User: The target is a putative 4-hydroxy-4-methyl-2-oxoglutarate aldolase from Thermus thermophilus: MEARTTDLSDLYPEGEALPMVFKSFGGRARFAGRVRTLRVFEDNALVRKVLEEEGAGQVLFVDGGGSLRTALLGGNLARLAWERGWAGVVVHGAVRDTEELRGVPIGLLALAATPKKSAKEGKGEVDVPLKVLGVEVLPGSFLLADEDGLLLLPEPPSGVRSGG

The starting design is a nanobody: EVQLVESGGGLVQPGGSLRLSCAASGFTVRYYAMSWVRQAPGKGLEWIGRIEVIGSTNYNPSLKSLVTISRDNSKNTLYLQMNSLRAEDTATYYCARAVRRLDYGDELEYYMQYWGQGTTVTVSS

The predicted pose of the binder on its target:
């Protein structure tokens, strides 16, 4: 049994937390890893490019500005994330292909599902600090996710490994 | 206001060593990729290397054996250690804050957002 966000929050009071406003679309409700960040708006070209890199058990946090108008990730990108070794993807925005997402054995969190796809113009920035729901999400921090929310720590806690 | 101030340049003999500093203000170095770049007199810019947010480093293969990039997060400062210096290492050395974006060829590339004013290193007998 892996460490829980509630227990680790008690041990590491300096940790930042996001409440579980995200819905779990993937095959794993619990996951953890070093954070990579992405800032985009209704454009998912960068999502694909970053997920093509070696995931190495990392978690990609995609700040889509909370837009629900177009999906930033669907079945193909979710499978790519799994194939490249990502522990999970958190989308501050929307996803699609939810039946396919359930079959992908990684963490996939998003605000909602929507059927429309995003543009692919390539706008956005990679590995920059984010502000999501008033919480800083910093590249290189360590993220743990479970049913109670997301916990962000400056460094990995002792005994917790990327992936889960 | 983002500022980067390089220091530690000067005259050094061939075979010598030198450590350059880059003091950052207006942002926290720990949360950004940071690069060193140099420009020899009359030449174009030459990328030296980069330290990533997680602390890993990448270097120009032609300079890899000569240089080491490090940072001291408590001092918000980036360093470039140079060893076995030669006359061709005479240049102005700049630090820069970097971010990855897609380029026109649809590849992720580093873009240098903010630059320091540079510090000059002269290697001569």
């Amino acid at each position: 049994m892996e460490a829980r966000t509630t227990d680790l929050s008690d041990l590491y009071p300096e940790g930042e937390a996001l409440p579980m406003v995200f819905k779990s679309f993937g095959g794993r409700a619990r996951f953890a890893g070093r954070v990579r960040t992405l800032r985009v708006f209704e454009d998912n070209a960068l999502v694909r490019k970053v997920l093509e890199e070696e995931g190495a058990g990392q978690v990609l946090f995609v700040d889509g500005g909370g837009s629900l108008r177009t999906a930033l990730l669907g079945g193909n990108l979710a499978r790519l994330a799994w194939e490249r070794g990502w522990a999970g993807v958190v989308v501050h925005g929307a996803v699609r292909d939810t039946e396919e997402l359930r079959g992908v054995p990684i963490g996939l969190l998003a605000l909602a599902a929507t059927p429309k796809k995003s543009a692919k113009e390539g706008k956005g920035e990679v590995d920059v600090p984010l502000k999501v729901l008033g919480v800083e999400v910093l590249p290189g921090s360590f993220l743990l996710a479970d049913e109670d929310g997301l916990l962000l720590l400056p460094e990995p806690p002792s005994g917790v490994r990327s992936g889960g | 206001e983002v500022q980067l101030v390089e220091s530690g340049g000067g005259l050094v003999q061939p075979g010598g060593s030198l450590r350059l500093s880059c003091a950052a203000s207006g942002f926290t170095v720990r949360y950004y990729a940071m690069s060193w770049v140099r420009q020899a007199p009359g030449k174009g810019l030459e990328w030296i290397g980069r330290i990533e947010v997680i602390g890993s480093t990448n270097y120009n293969p032609s300079l890899k054996s000569l240089v080491t990039i490090s940072r001291d997060n408590s001092k918000n400062t980036l360093y470039l250690q140079m060893n076995s210096l030669r006359a061709e290492d005479t240049a102005t050395y700049y630090c820069a804050r970097a971010v990855r974006r897609l380029d026109y060829g649809d590849e992720l590339e580093y873009y240098m957002q903010y630059w320091g004013q540079g510090t000059t290193v002269t290697v001569s007998s």

How does it sit on the target?

Advisor: All structures and binding outcomes here are computed, not measured. Numbering runs sequentially along each chain, without an antibody scheme.

The binder's CDR3 loop supplies most of the interface. Its Val99, Arg100 and Arg101 lie along the target loop from Glu125 to Val128, with Arg100 also reaching target Glu53. Its Leu102, Asp106, Glu107 and Leu108 gather around Lys49 on a target helix. In CDR1, Arg30 meets target Pro154 and Glu155, Tyr31 rests on Leu138, and Tyr32 on Pro129. In CDR2, Val53 touches target Pro139.

User: What does R100W do?

Advisor: Computed binding goes down sharply. Binder Arg100 forms a salt bridge with target Glu53 and lies against Val126, with a hydrogen bond between their backbones. With tryptophan, the nanobody has no reliable placement. Arginine seems valuable despite the like charge of target Arg36 nearby, and the start remains the working design.

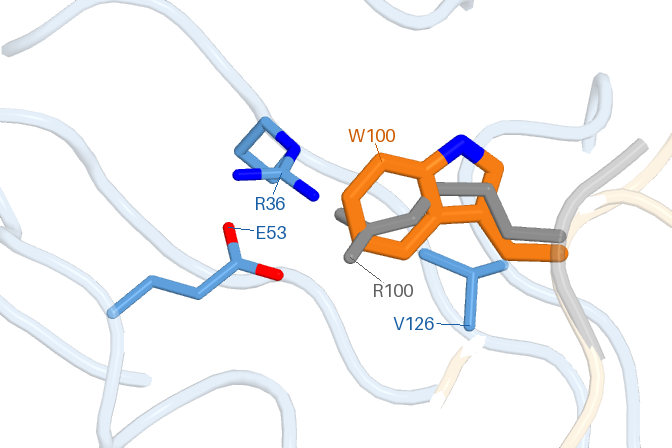
R100W, with the old side chain in gray, the new one in orange, and target Arg36, Glu53 and Val126 in blue. The close-ups each come from a single predicted structure, whose polar contacts are dashed; the text counts only contacts that most of the models share.

User: And E107W?

Advisor: This design probably scores below the working design. Binder Glu107 pairs with the positive charge of target Lys49, whereas tryptophan finds no lasting partner. The salt bridge from binder Arg30 to target Glu155 also disappears, so either loss could contribute.

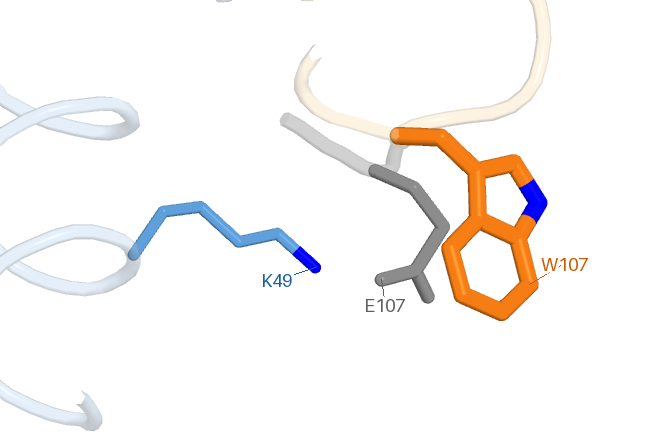
E107W beside target Lys49.

User: What about R100N?

Advisor: It is predicted to bind far more weakly. Asparagine is polar but neutral, and presumably too short to reach target Glu53 as arginine does. No dependable pose emerges, so its own contacts are unknown.

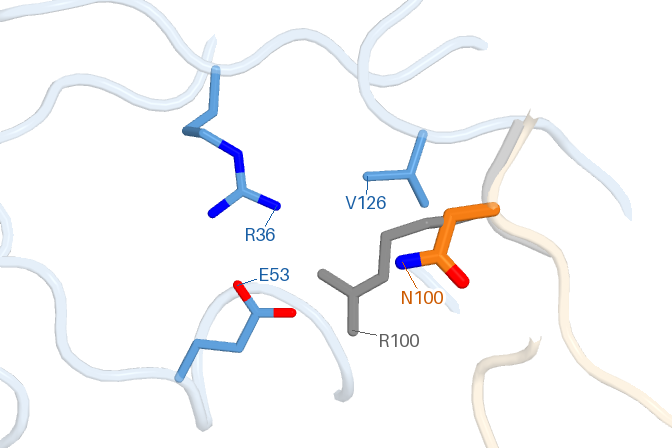
R100N with target Arg36, Glu53 and Val126.

User: How does R100H fare?

Advisor: Predicted binding is greatly reduced, and the nanobody's position is again uncertain. Histidine is shorter than arginine and mostly uncharged at neutral pH, which likely makes it a poor partner for target Glu53.

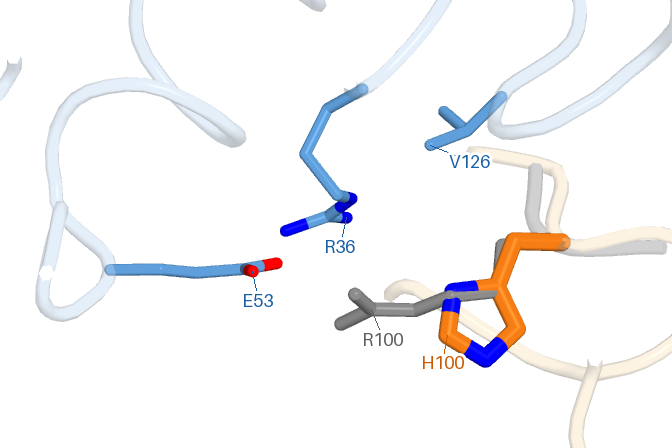
R100H near target Arg36, Glu53 and Val126.

User: What happens with V99Y?

Advisor: The edit is predicted to destabilize the complex severely. Binder Val99 nestles against target Glu125 and Val128, while the tyrosine design has no convincing bound arrangement. A large ring may not fit so close to that loop.

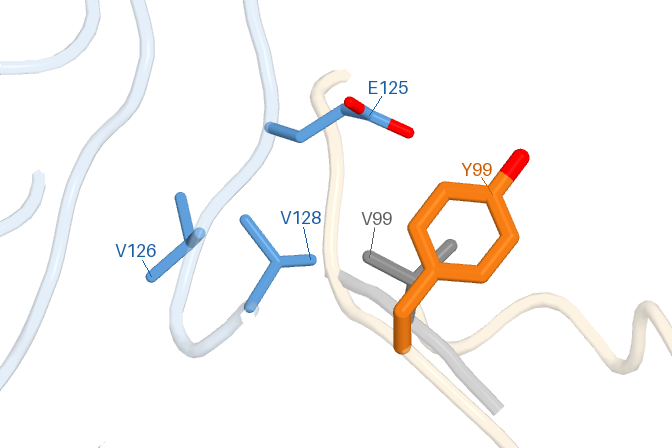
V99Y with target Glu125, Val126 and Val128.

User: And L102D?

Advisor: It scores below the working design. Like leucine, aspartate touches target Leu46, Lys49 and Gly122, and it adds a salt bridge to Lys49. Elsewhere, binder Arg100 gains a salt bridge to target Asp127 and binder Gly105 a backbone hydrogen bond to Lys49, while binder Arg30 loses target Glu155. The new polar contacts may not repay the cost of stripping water from a charge beside hydrophobic Leu46.

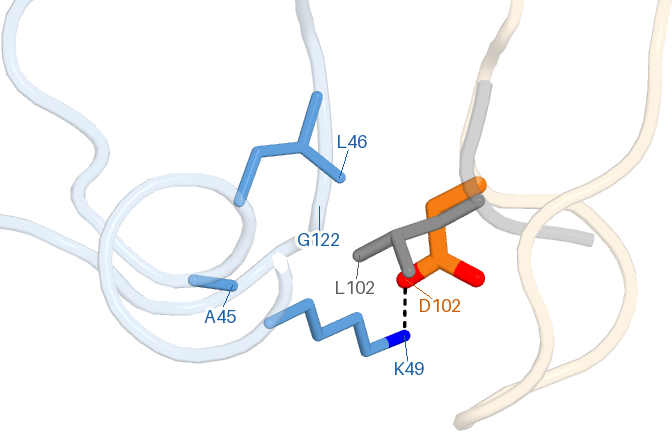
L102D among target Ala45, Leu46, Lys49 and Gly122.

User: What comes of L108W?

Advisor: Computed binding goes down. Binder Leu108 leans on target Lys49, and tryptophan extends that contact to Leu46, Val50 and Val126. However, binder Leu102 loses target Gly122, and binder Asp106 loses its backbone hydrogen bond to Lys49. The bulky ring seems to win its space by disturbing the rest of CDR3.

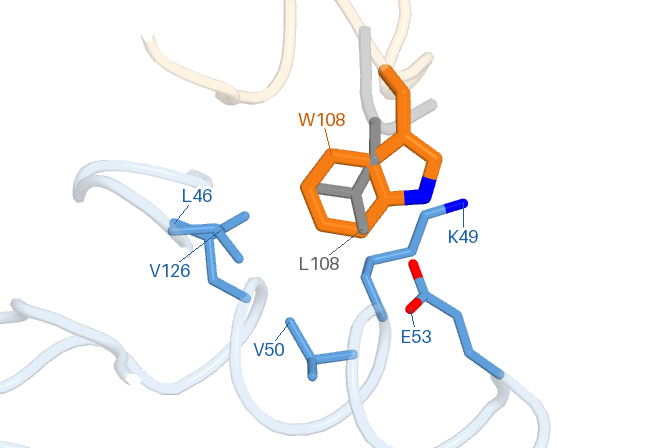
L108W with target Leu46, Lys49, Val50, Glu53 and Val126.

User: How about Q113D?

Advisor: Predicted binding is reduced. Binder Gln113 only grazes target Glu125, and aspartate makes no persistent contact. Binder Asp106 gains a salt bridge to target Lys49 and binder Leu108 reaches target Leu46, so the contacts do not explain the drop. Repulsion from Glu125 is one possibility.

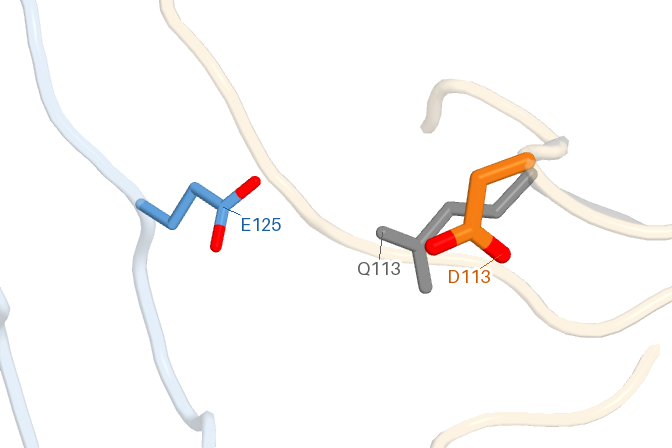
Q113D and target Glu125.

User: What does V53D do?

Advisor: This design is predicted to bind more weakly. Both side chains touch target Pro139, but a carboxylate probably suits that nonpolar ring less well than valine does. Binder Arg100 and Asp106 gain salt bridges to target Asp127 and Lys49 respectively, while binder Arg30 loses its bridge to Glu155.

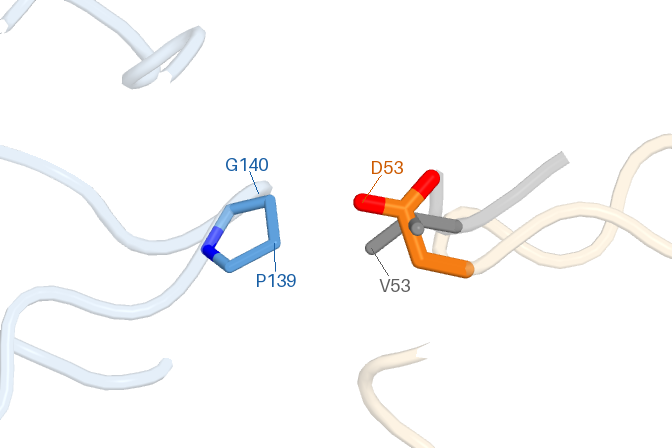
V53D beside target Pro139 and Gly140.

User: And L108F?

Advisor: Predicted binding is improved. Phenylalanine keeps leucine's contact with target Lys49 and adds Leu46 and Val50, without the losses elsewhere seen with tryptophan. Its ring appears large enough to cover this hydrophobic face of the helix, yet small enough to spare its neighbours. L108F enters the working design.

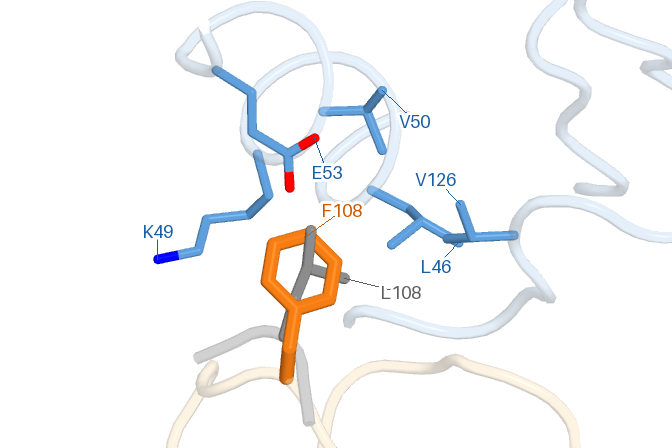
L108F with target Leu46, Lys49, Val50, Glu53 and Val126.

User: What is the effect of R100Y?

Advisor: It scores far below the new working design. Arginine's contacts with target Glu53 and Val126 give way to a complex with no trustworthy pose. Tyrosine offers length and a hydroxyl group, but it evidently cannot stand in for a flexible, positively charged side chain.

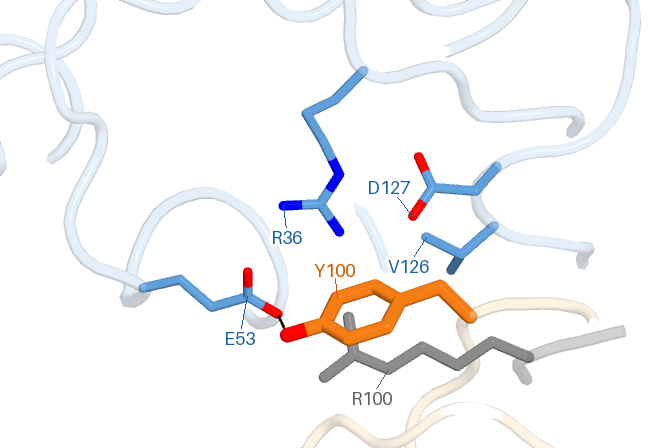
R100Y with target Arg36, Glu53, Val126 and Asp127.

User: How does D106M fare?

Advisor: It is predicted to stabilize the complex. The backbone hydrogen bond from binder position 106 to target Lys49 survives, and methionine adds packing against target Glu121 and Gly122. Its long, flexible side chain can probably settle onto loop surface that aspartate leaves uncovered. The working design now carries L108F and D106M.

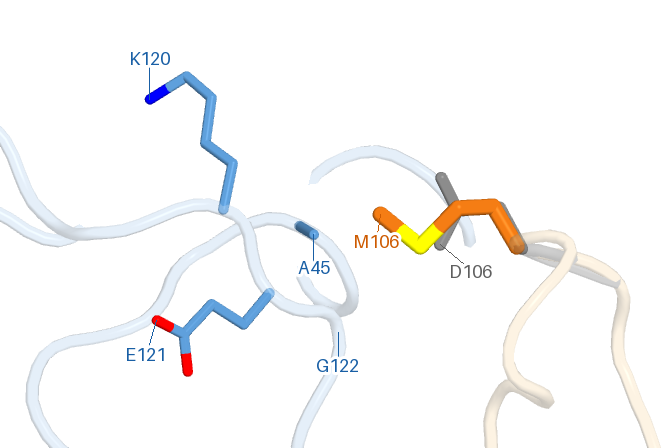
D106M near target Ala45, Lys120, Glu121 and Gly122.

User: What about Y31E?

Advisor: Computed binding goes down. Glutamate still touches target Leu138, as tyrosine does, but it brings a negative charge close to target Glu136. That repulsion and the loss of the aromatic surface are both plausible causes.

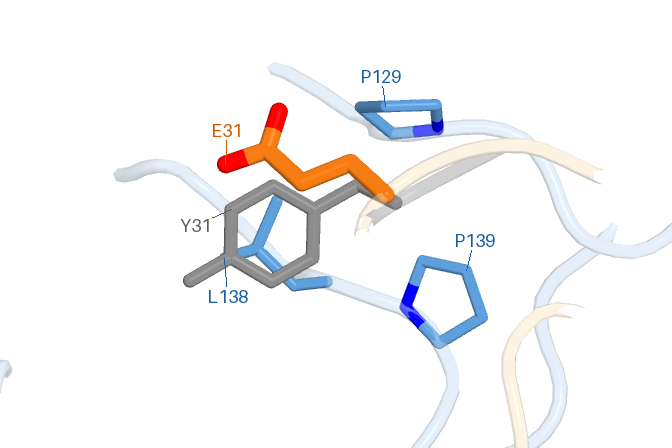
Y31E with target Pro129, Leu138 and Pro139.

User: And Y32W?

Advisor: The design is predicted to bind slightly more tightly. Binder Tyr32 rests on target Pro129, while tryptophan spans both Pro129 and Val128. Covering a little more nonpolar surface would fit the small gain. Y32W joins the working design.

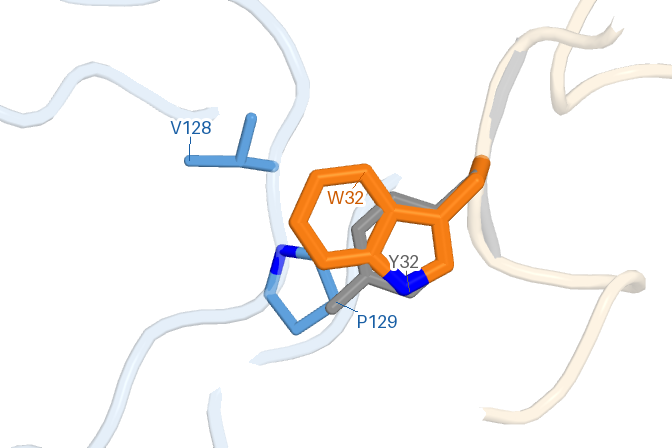
Y32W beside target Val128 and Pro129.

User: What happens with V99H?

Advisor: It scores below the working design. Histidine touches target Glu125 and Val128 just as valine does, so the contacts alone give no reason. Taken with the tyrosine result, this suggests that a compact, nonpolar side chain fits here better than a ring.

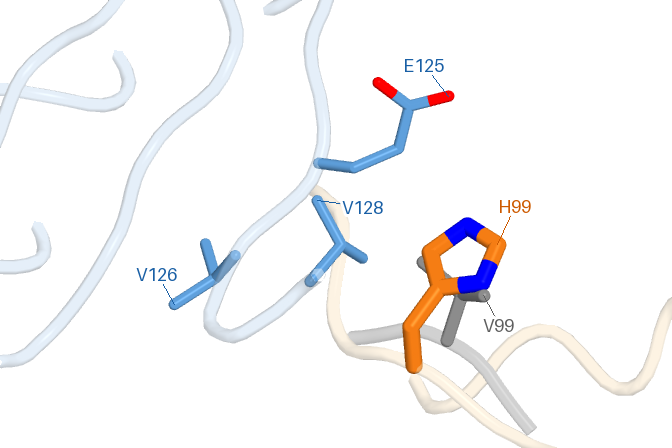
V99H with target Glu125, Val126 and Val128.

User: What does Y31F do?

Advisor: Predicted binding is essentially unchanged. Phenylalanine keeps the contact with target Leu138 and also touches Pro139, to no clear benefit. The tyrosine hydroxyl therefore seems dispensable. The working design keeps Tyr31.

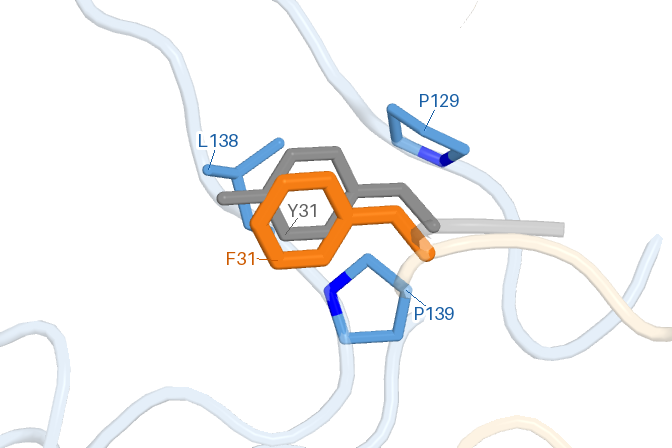
Y31F with target Pro129, Leu138 and Pro139.

User: Which design comes out best overall?

Advisor: The design combining Y32W, D106M and L108F, which scores far above the start and has a confidently predicted interface. Its sequence is: EVQLVESGGGLVQPGGSLRLSCAASGFTVRYWAMSWVRQAPGKGLEWIGRIEVIGSTNYNPSLKSLVTISRDNSKNTLYLQMNSLRAEDTATYYCARAVRRLDYGMEFEYYMQYWGQGTTVTVSS

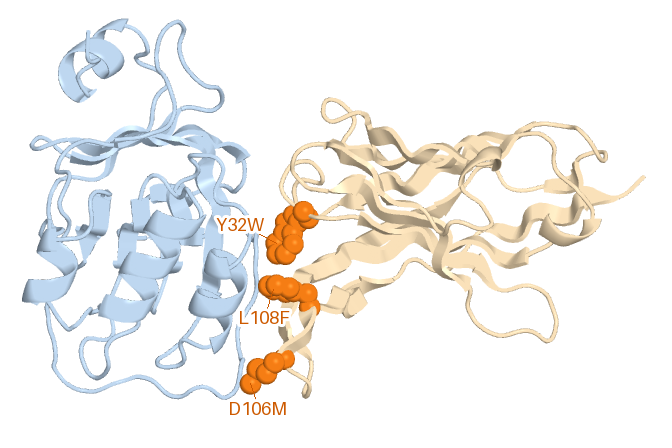
The whole final complex, with the target in pale blue, the binder in pale orange, and the side chains changed by Y32W, D106M and L108F as orange spheres.

User: So what does this target want from a binder?

Advisor: The predictions favor a CDR3 anchored by Arg100, which pairs with target Glu53 and lies backbone to backbone with Val126. Tryptophan, asparagine, histidine and tyrosine all sharply reduce computed binding there. Next to it, binder position 99 does best with compact valine against target Glu125 and Val128.

Around that anchor, they favor nonpolar side chains sized to the surface. On the target helix, that means binder Leu102 against Leu46 and Lys49, and binder Phe108 across Leu46, Lys49 and Val50. Binder Met106 covers the target loop at Glu121 and Gly122. In CDR1, either tyrosine or phenylalanine serves at position 31 against target Leu138, and tryptophan has a slight edge at 32 over target Val128 and Pro129. Binder Val53 covers target Pro139, and binder Arg30 keeps its salt bridge to Glu155.

The things to avoid are replacing Arg100, placing rings at binder position 99, going as large as tryptophan at 108, and introducing negative charges at 31, 53, 102 or 113. Tryptophan at 107 is probably unhelpful too. Extra contacts alone do not ensure tighter predicted binding: the favored edits add packing while leaving the neighbouring interactions in place.